Mutations in an antibody Fv modelled against a Woesebacteria carrier domain

An acidic surface interspersed with nonpolar side chains and flexible loops sets a binder a mixed problem: it must cover the greasy groups without leaving nearby carboxylates and backbone carbonyls short of partners. The target here is a carrier domain-containing protein from Candidatus Woesebacteria. Every structure and binding outcome below is a computational prediction, and none comes from an experiment.

Target sequence: MLQKKPELNQKILSMLANQLGIESDDITTDDSFAQDLHMSSIDLADFAHTLEDTGFAITPEDISKFATVGELTEFLTMDDGV

Starting Fv: VH: EVQLLESGGGLVQPGGSLRLSCAASGFTISTSYMSWVRQAPGKGLEWVSTIIVKLDSTYDAESVKGRFTISRDNSKNTLYLQMNSLRAEDTAVYYCAKMQFYAGGSSPPEPNLPWGQGTLVTVSS VL: QSALTQPRSVSGSPGQSVTISCTGTRSDVGGFKYVSWYQQHPGKAPKVIIYDVSRRPSGVPDRFSGSKSGNTASLTISGLQAEDEADYYCSAYSSVTLLFGGGTKVTVL

The two are predicted to dock like this:
Amino acid sequence: MLQKKPELNQKILSMLANQLGIESDDITTDDSFAQDLHMSSIDLADFAHTLEDTGFAITPEDISKFATVGELTEFLTMDDGV
Amino acid sequence: EVQLLESGGGLVQPGGSLRLSCAASGFTISTSYMSWVRQAPGKGLEWVSTIIVKLDSTYDAESVKGRFTISRDNSKNTLYLQMNSLRAEDTAVYYCAKMQFYAGGSSPPEPNLPWGQGTLVTVSS
Amino acid sequence: QSALTQPRSVSGSPGQSVTISCTGTRSDVGGFKYVSWYQQHPGKAPKVIIYDVSRRPSGVPDRFSGSKSGNTASLTISGLQAEDEADYYCSAYSSVTLLFGGGTKVTVL
């Protein structure tokens, strides 16, 4: 069972909103990176670098495996089983 | 308590192959980042390979890329390292490790992850 | 392959303090938020003595302390004791890889 961390989720959404030039309240977990947020593969790779700089362990290659915001945030905030 | 137990080391000739295992207990590897780290006799610690288990994504050190393959069996809660084309410089004690990643700004959990005792691989004629 | 720079050795007399530096680069200074220090006695597996730059796991004596300034993390052992004679490694995460320093041998005189 994965446990969400509301502070981490909000930090991730704020970083994404800042890159997109929108408010974090305008992003929902069901939003598709490509279809709803209109992010290119380059935009998504840039977001992966921003996440890495903040200390998240995610690569530009792996971030492309997530279609929606919720998929990414659930992965980045999952418990490590300990 | 968390435990990691490496096995499968031994003596092997150059060019040979060996498969290491790491049995995990006290946590599930399916949501973990797992790594192999090695230490040659009298030398420092060297990262070998990482698997992001949930994504099935693997990353290898340049010195082993193409020769070593990290993998796992989630049902057995076990990590593996397939080592092929072994060379003398691969001689080392091999440790498995659970990496602790968490988002910036949060307090991390207290680690209570001892490394295992390791398994010795000797590559010699 | 030492991605992080440590002194090869430091020494001190019982009761003194020693400090071990661990210097990285700009790209991993941001990653230094998750710096760990490992102690390794001869013939033994490494043991975490500091995590998250400055925190101690339960059971580690409070004479071990960690800090960071700029691109450099530091481990300080105060009240040096004979059992502190060991090799010490810093590590940091760089995305999905684990970086290690070359190790520092602490000698108790």

Binder residues are marked HC (heavy chain) or LC (light chain), and unmarked residues belong to the target. Numbering runs sequentially along each chain and follows no antibody scheme. Each mutant is compared with the parent, the best design up to that point.

1. HC Lys98Tyr reduces predicted binding. In the starting design, this CDR-H3 lysine forms a salt bridge with Asp80 in the target's C-terminal tail. Tyrosine hydrogen-bonds to Asp80 and also packs against Val82, but a neutral hydroxyl is probably a poor substitute for a positive charge here. The starting design remains the parent.

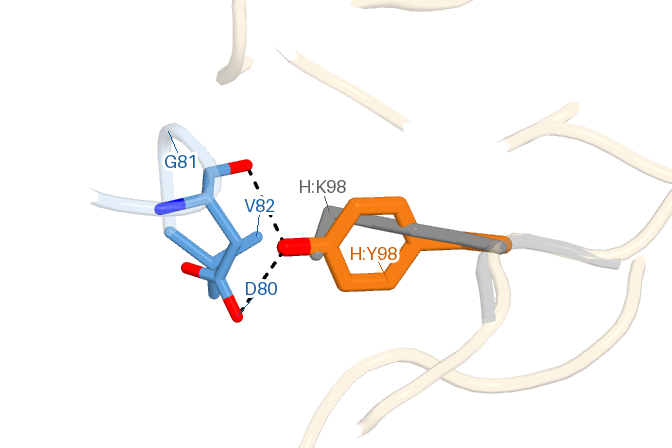
HC Lys98Tyr near target Asp80, Gly81 and Val82, with the old side chain in gray, the new one in orange and target residues in blue. Here and below, any dashes link polar atoms that lie close in one sampled model; the text counts only contacts that most of the models share.

2. With LC Ser95Lys, computed binding goes down. The CDR-L3 serine hydrogen-bonds to Glu52, whereas lysine only rests against it and forms no salt bridge. Neighbouring LC Val96 also loses contact with Ala57. A short, well-placed donor appears to suit this carboxylate better than a long cation, and serine stays.

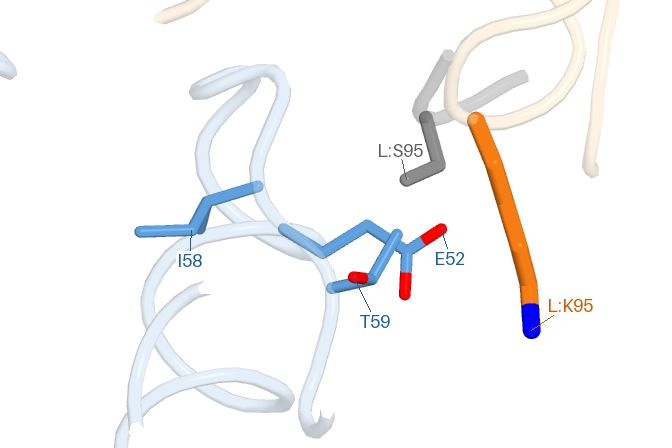
LC Ser95Lys with target Glu52, Ile58 and Thr59.

3. HC Ser32Thr, HC Phe101Arg and HC Glu110Asn together strengthen the modelled interaction. At HC 101, phenylalanine simply packs on Ala57. Arginine forms a salt bridge with Asp80, hydrogen-bonds to the Phe75 backbone, lies against Leu76 and Met78, and pairs its own backbone with that of Ala57. HC Thr32 trades a hydrogen bond to the Asp80 backbone for packing, while HC 110 has no steady contact before or after. The arginine is a plausible contributor, although this mutant cannot apportion credit. All three mutations enter the parent.

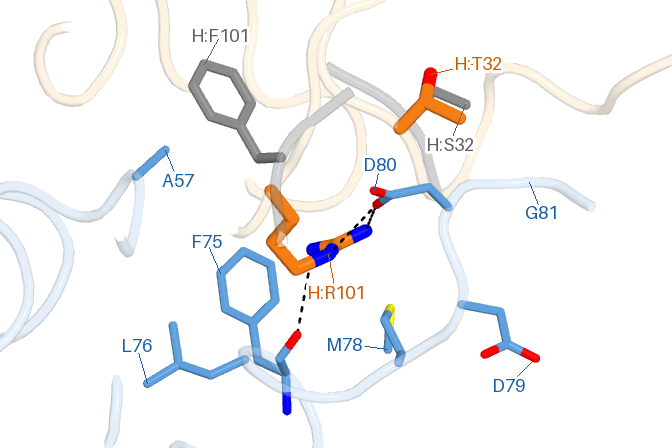
HC Phe101Arg and HC Ser32Thr with target Ala57, Phe75, Leu76 and Met78 through Gly81.

4. The modelled interaction becomes much weaker with HC Leu55Asn. This CDR-H2 leucine sits against Phe66, Phe75 and Asp62. The mutant has no reliable pose, so its contacts cannot be read, but a polar amide would be expected to cover the two aromatic rings poorly. Leucine is retained.

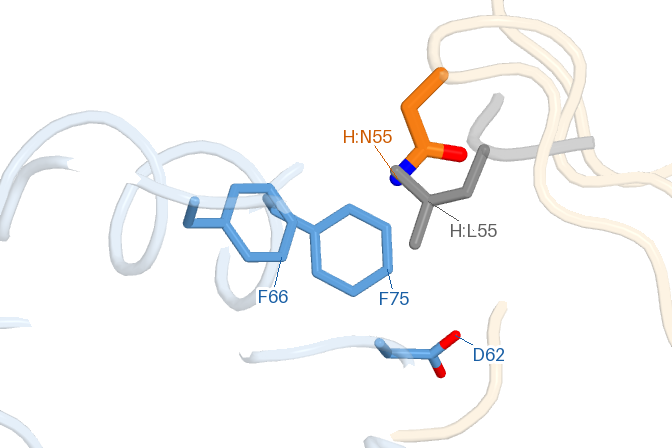
HC Leu55Asn with target Asp62, Phe66 and Phe75.

5. HC Thr31Tyr lowers computed binding. The CDR-H1 threonine packs on Met78 and hydrogen-bonds to the Gly81 backbone. Tyrosine keeps only the packing, and both HC Lys54 and HC Arg101 lose their packing on Met78. The large ring may disturb the way the tail settles against the binder, and it is not kept.

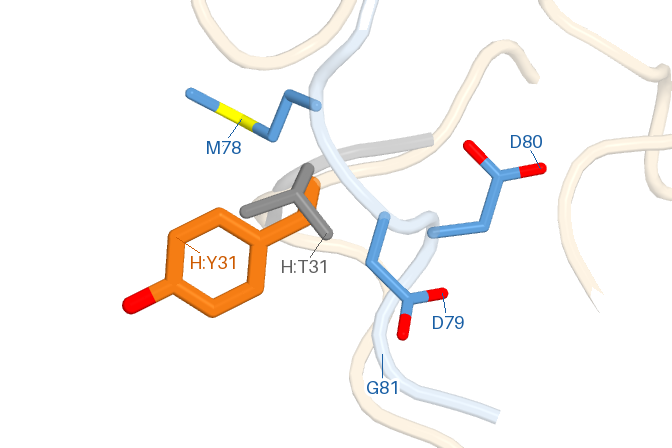
HC Thr31Tyr beside target Met78, Asp79, Asp80 and Gly81.

6. Predicted binding is sharply reduced by HC Tyr33His. Tyrosine hydrogen-bonds to the Ala57 backbone while packing on Ala57 and Phe75. Histidine only grazes these residues, and CDR-H1 loses contacts with Met78 and Gly81. The shorter ring probably cannot span the gap, so the parent keeps tyrosine.

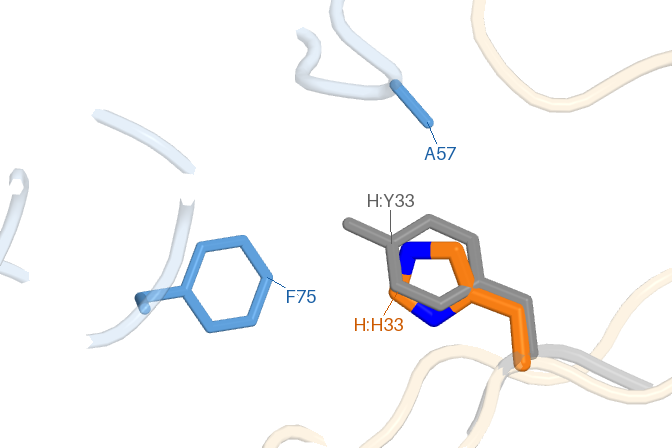
HC Tyr33His with target Ala57 and Phe75.

7. HC Ser107Phe improves predicted binding. The CDR-H3 serine has no stable contact, while phenylalanine reaches Glu7 and Leu8 near the target's N-terminus. Elsewhere, LC Lys33 gains a hydrogen bond to the Asp53 backbone and HC Tyr102 loses one to Lys11. The gain could reflect the new packing or a change in how the loop sits once serine is replaced. This mutant becomes the parent.

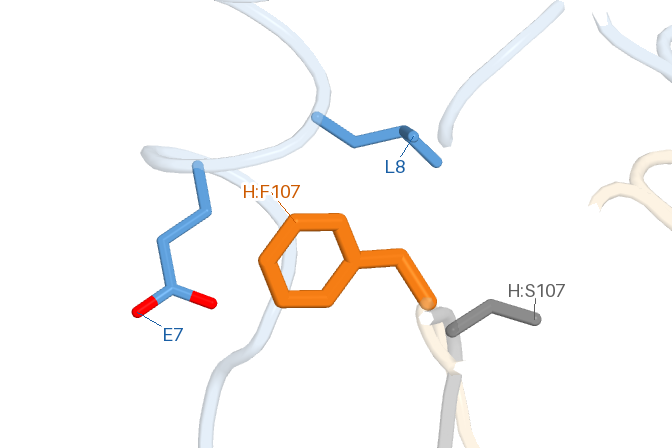
HC Ser107Phe with target Glu7 and Leu8.

8. Combining HC Thr32Ser, HC Lys54Gln and HC Arg101Phe sends computed binding far down. HC Phe101 packs on Phe75 but lacks the arginine's salt bridge to Asp80 and its hydrogen bonds to the target backbone. HC Ser32 scarcely reaches Asp80, HC Gln54 preserves the packing on Phe75 and Met78, and CDR-H1 loses its hydrogen bonds to Gly81. A looser hold on the tail is a likely cause, though no single mutation can be blamed. None is kept.

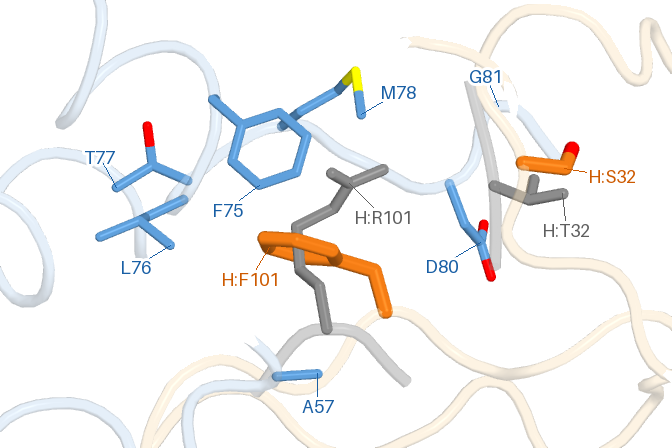
HC Arg101Phe and HC Thr32Ser with target Ala57, Phe75 through Met78, Asp80 and Gly81.

9. HC Arg101Leu alone weakens the modelled interaction. Leucine retains the backbone pairing with Ala57 and packs on Phe75, Leu76 and Met78. It cannot supply the salt bridge to Asp80 or the hydrogen bonds to the Phe75 and Met78 backbone. This suggests that the guanidinium group adds something that nonpolar bulk cannot, and arginine stays.

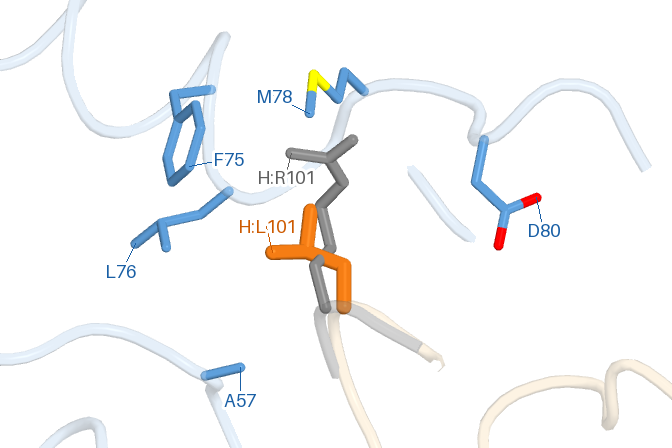
HC Arg101Leu with target Ala57, Phe75, Leu76, Met78 and Asp80.

10. HC Tyr33Phe, HC Leu55Tyr and HC Arg101Tyr jointly cause a large reduction in predicted binding. The pose shifts, and HC Phe33, with no hydroxyl for the Ala57 backbone, now lies against Asp80. HC Tyr55 still covers Phe66 and Phe75 but exchanges Asp62 for Met78. HC Tyr101 contacts only Met78, with no salt bridge. Losing several polar anchors at once may let the binder slide. The parent is left as it is.

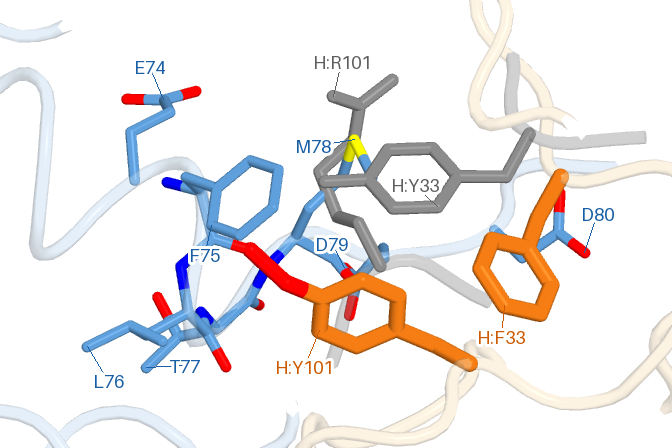
HC Arg101Tyr and HC Tyr33Phe near target Glu74 through Asp80, with the old binder superposed on the new pose.

11. Computed binding goes up with LC Tyr93Gln. The CDR-L3 tyrosine makes no lasting contact, and glutamine only brushes Ala57. HC Phe27 gains packing on Val82 and HC Phe107 on Lys5, while HC Thr32 leaves Asp80 and LC Ser95 loses a hydrogen bond to the Ile58 backbone. These scattered changes do not clearly explain the gain, which may be indirect. The mutation is carried forward.

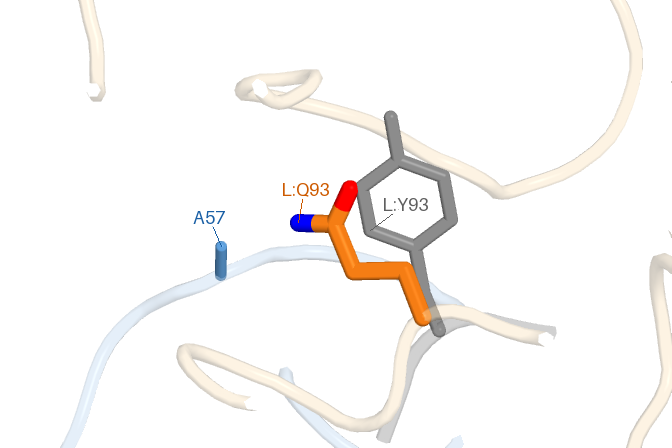
LC Tyr93Gln with target Ala57.

12. HC Gln100Val leaves predicted binding essentially unchanged. Both side chains make only glancing contact with Ala57 and Asp80, so this CDR-H3 position seems to contribute little directly. HC Phe27 loses its packing on Val82 at no evident cost. The parent keeps glutamine.

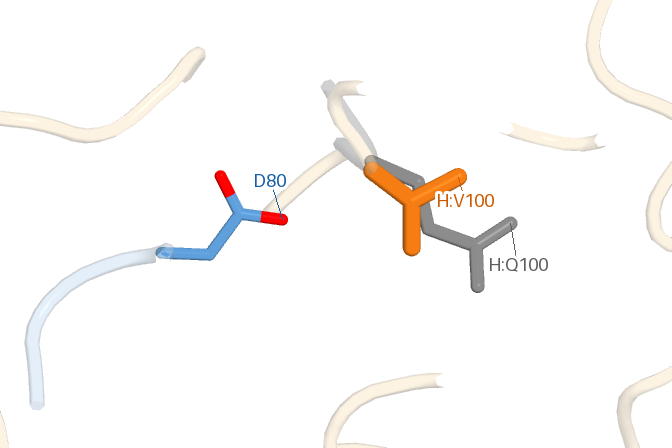
HC Gln100Val near target Asp80.

13. With HC Pro108Gly, the modelled interaction gets far weaker. Neither residue is in steady contact with the target, yet the pose shifts: HC Thr31 and HC Lys54 come away from Met78, and HC Lys98 stops packing on Asp80. Proline restricts the backbone and glycine frees it, so the proline probably helps hold CDR-H3 in shape. It is retained.

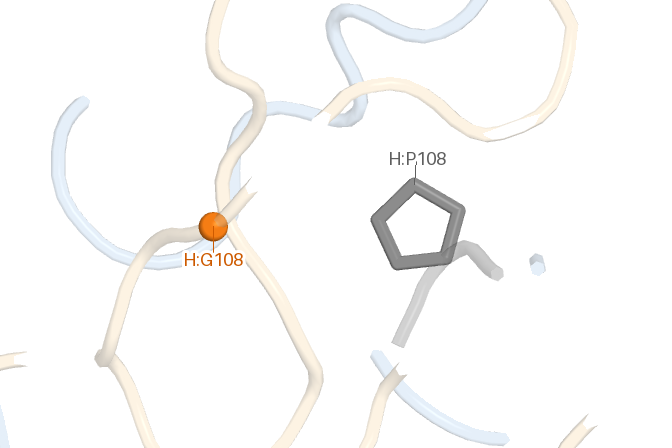
HC Pro108Gly, with the old binder superposed on the new pose and no target residue near enough to draw.

14. Computed binding holds about level with HC Thr28Tyr. This CDR-H1 position hydrogen-bonds to Gly81 backbone to backbone, which either residue can do, and that likely explains the tolerance. Adjacent HC Phe27 moves its packing from Val82 to Gly81. The mutation is not adopted.

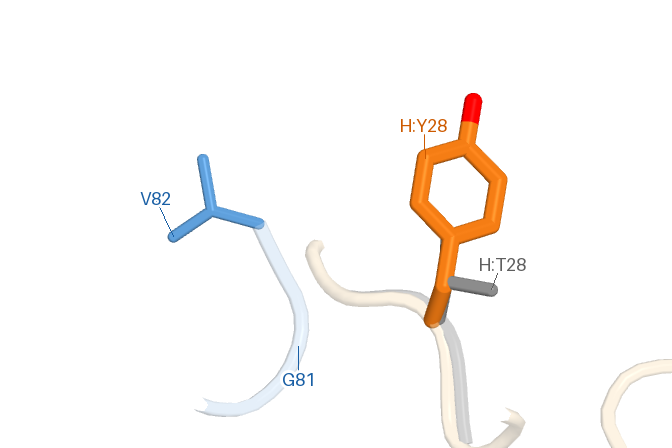
HC Thr28Tyr with target Gly81 and Val82.

15. Predicted binding is greatly reduced when HC Leu55Ser, HC Tyr102Asp and LC Ser95Trp are combined. In the parent, HC Leu55 covers Phe66 and Phe75, HC Tyr102 packs on Leu8, Thr54, Gly55 and Phe56, and LC Ser95 hydrogen-bonds to Glu52. The mutant cannot be placed with confidence. Stripping out nonpolar surface, adding a carboxylate against an acidic target and crowding Glu52 could each contribute. All three mutations are dropped.

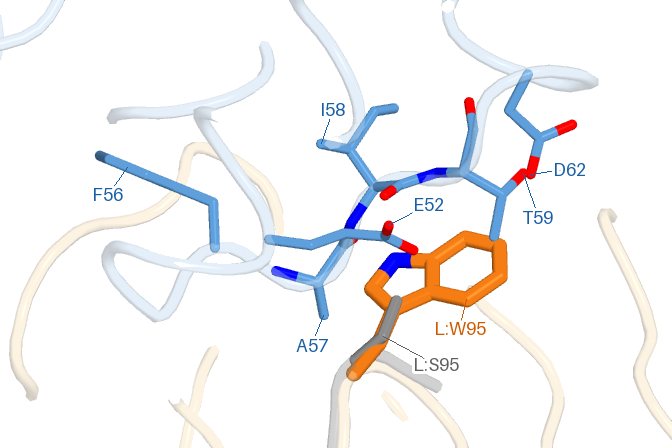
LC Ser95Trp with target Glu52, Phe56 through Thr59 and Asp62, the mutant being superposed on the parent's pose.

16. HC Phe107Leu makes no appreciable difference to the modelled interaction. Phenylalanine here packs on Gln3, Lys4, Lys5 and Leu8, whereas leucine has no persistent contact. The ring's contacts therefore seem dispensable, and the earlier gain over serine may owe more to an effect on the loop itself. Phenylalanine remains in the parent.

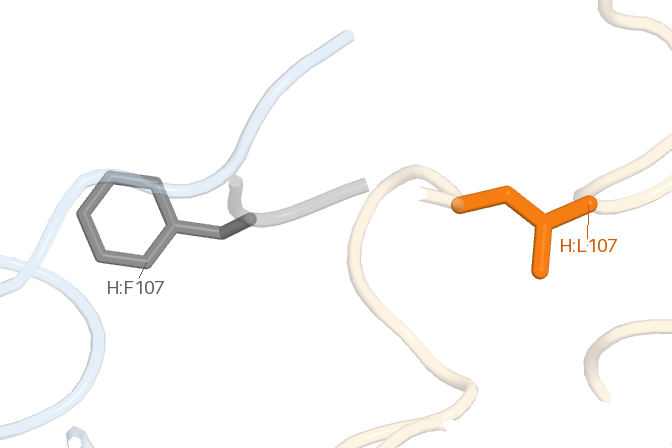
HC Phe107Leu, with the old binder superposed on the new pose and no target residue within drawing range.

17. Computed binding falls steeply with HC Tyr59Phe. The CDR-H2 tyrosine packs on the target's Thr59 and hydrogen-bonds to both Thr59 and Asp62. The mutant yields no dependable pose. Because only a hydroxyl is removed, those hydrogen bonds are probably a key anchor, and tyrosine stays.

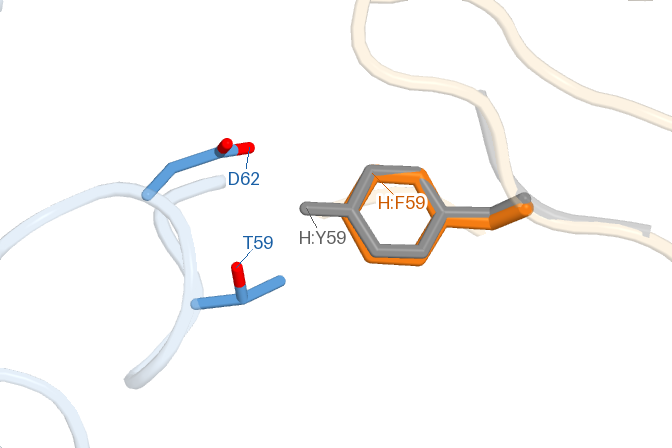
HC Tyr59Phe with target Thr59 and Asp62, the mutant being superposed on the parent's pose.

18. HC Ile52Phe weakens the modelled interaction considerably. Both residues pack on Phe75, but in the mutant HC Lys54 and HC Leu55 lose contact with that ring, and HC Lys54 also leaves Met78. The larger side chain appears to hold the rest of CDR-H2 off the patch. Isoleucine is kept.

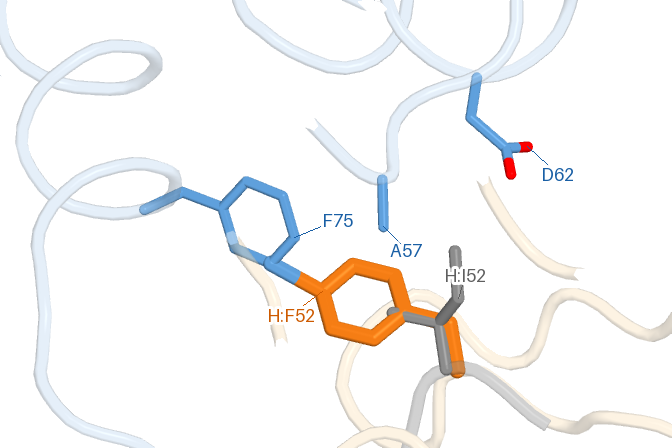
HC Ile52Phe with target Ala57, Asp62 and Phe75.

The best design overall is mutant 11, which carries HC Ser32Thr, HC Phe101Arg, HC Ser107Phe, HC Glu110Asn and LC Tyr93Gln. Its predicted binding is much improved over the start, and its interface is modelled with confidence.

Final Fv: VH: EVQLLESGGGLVQPGGSLRLSCAASGFTISTTYMSWVRQAPGKGLEWVSTIIVKLDSTYDAESVKGRFTISRDNSKNTLYLQMNSLRAEDTAVYYCAKMQRYAGGSFPPNPNLPWGQGTLVTVSS VL: QSALTQPRSVSGSPGQSVTISCTGTRSDVGGFKYVSWYQQHPGKAPKVIIYDVSRRPSGVPDRFSGSKSGNTASLTISGLQAEDEADYYCSAQSSVTLLFGGGTKVTVL

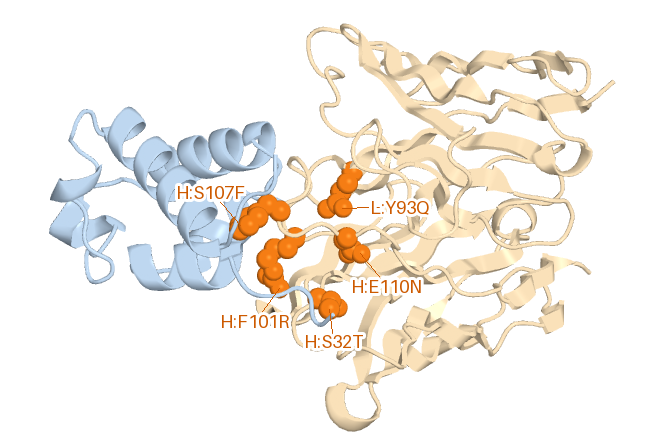
The final complex, with the target in pale blue, the binder in pale orange and side chains that differ from the start as orange spheres.

For this target, the predictions favor moderately sized aliphatic side chains over Phe66 and Phe75, as supplied by HC Ile52 and HC Leu55. They favor tyrosine at HC 33 and HC 59, where the hydroxyls reach the Ala57 backbone and Thr59 and Asp62, respectively. Asp80 is best met by positive charge from HC Lys98 and HC Arg101, the latter also bonding to nearby target backbone. Small hydroxyl-bearing residues suit HC 31 beside the tail and LC 95 beside Glu52. HC Pro108, a nonpolar residue at HC 107 and LC Gln93 appear to help less directly, while HC 28 and HC 100 tolerate the substitutions tried. The predictions argue against removing anchoring hydroxyls or charges, putting a polar group on the aromatic patch, adding bulk at HC 31 or HC 52, and loosening CDR-H3 with glycine at HC 108.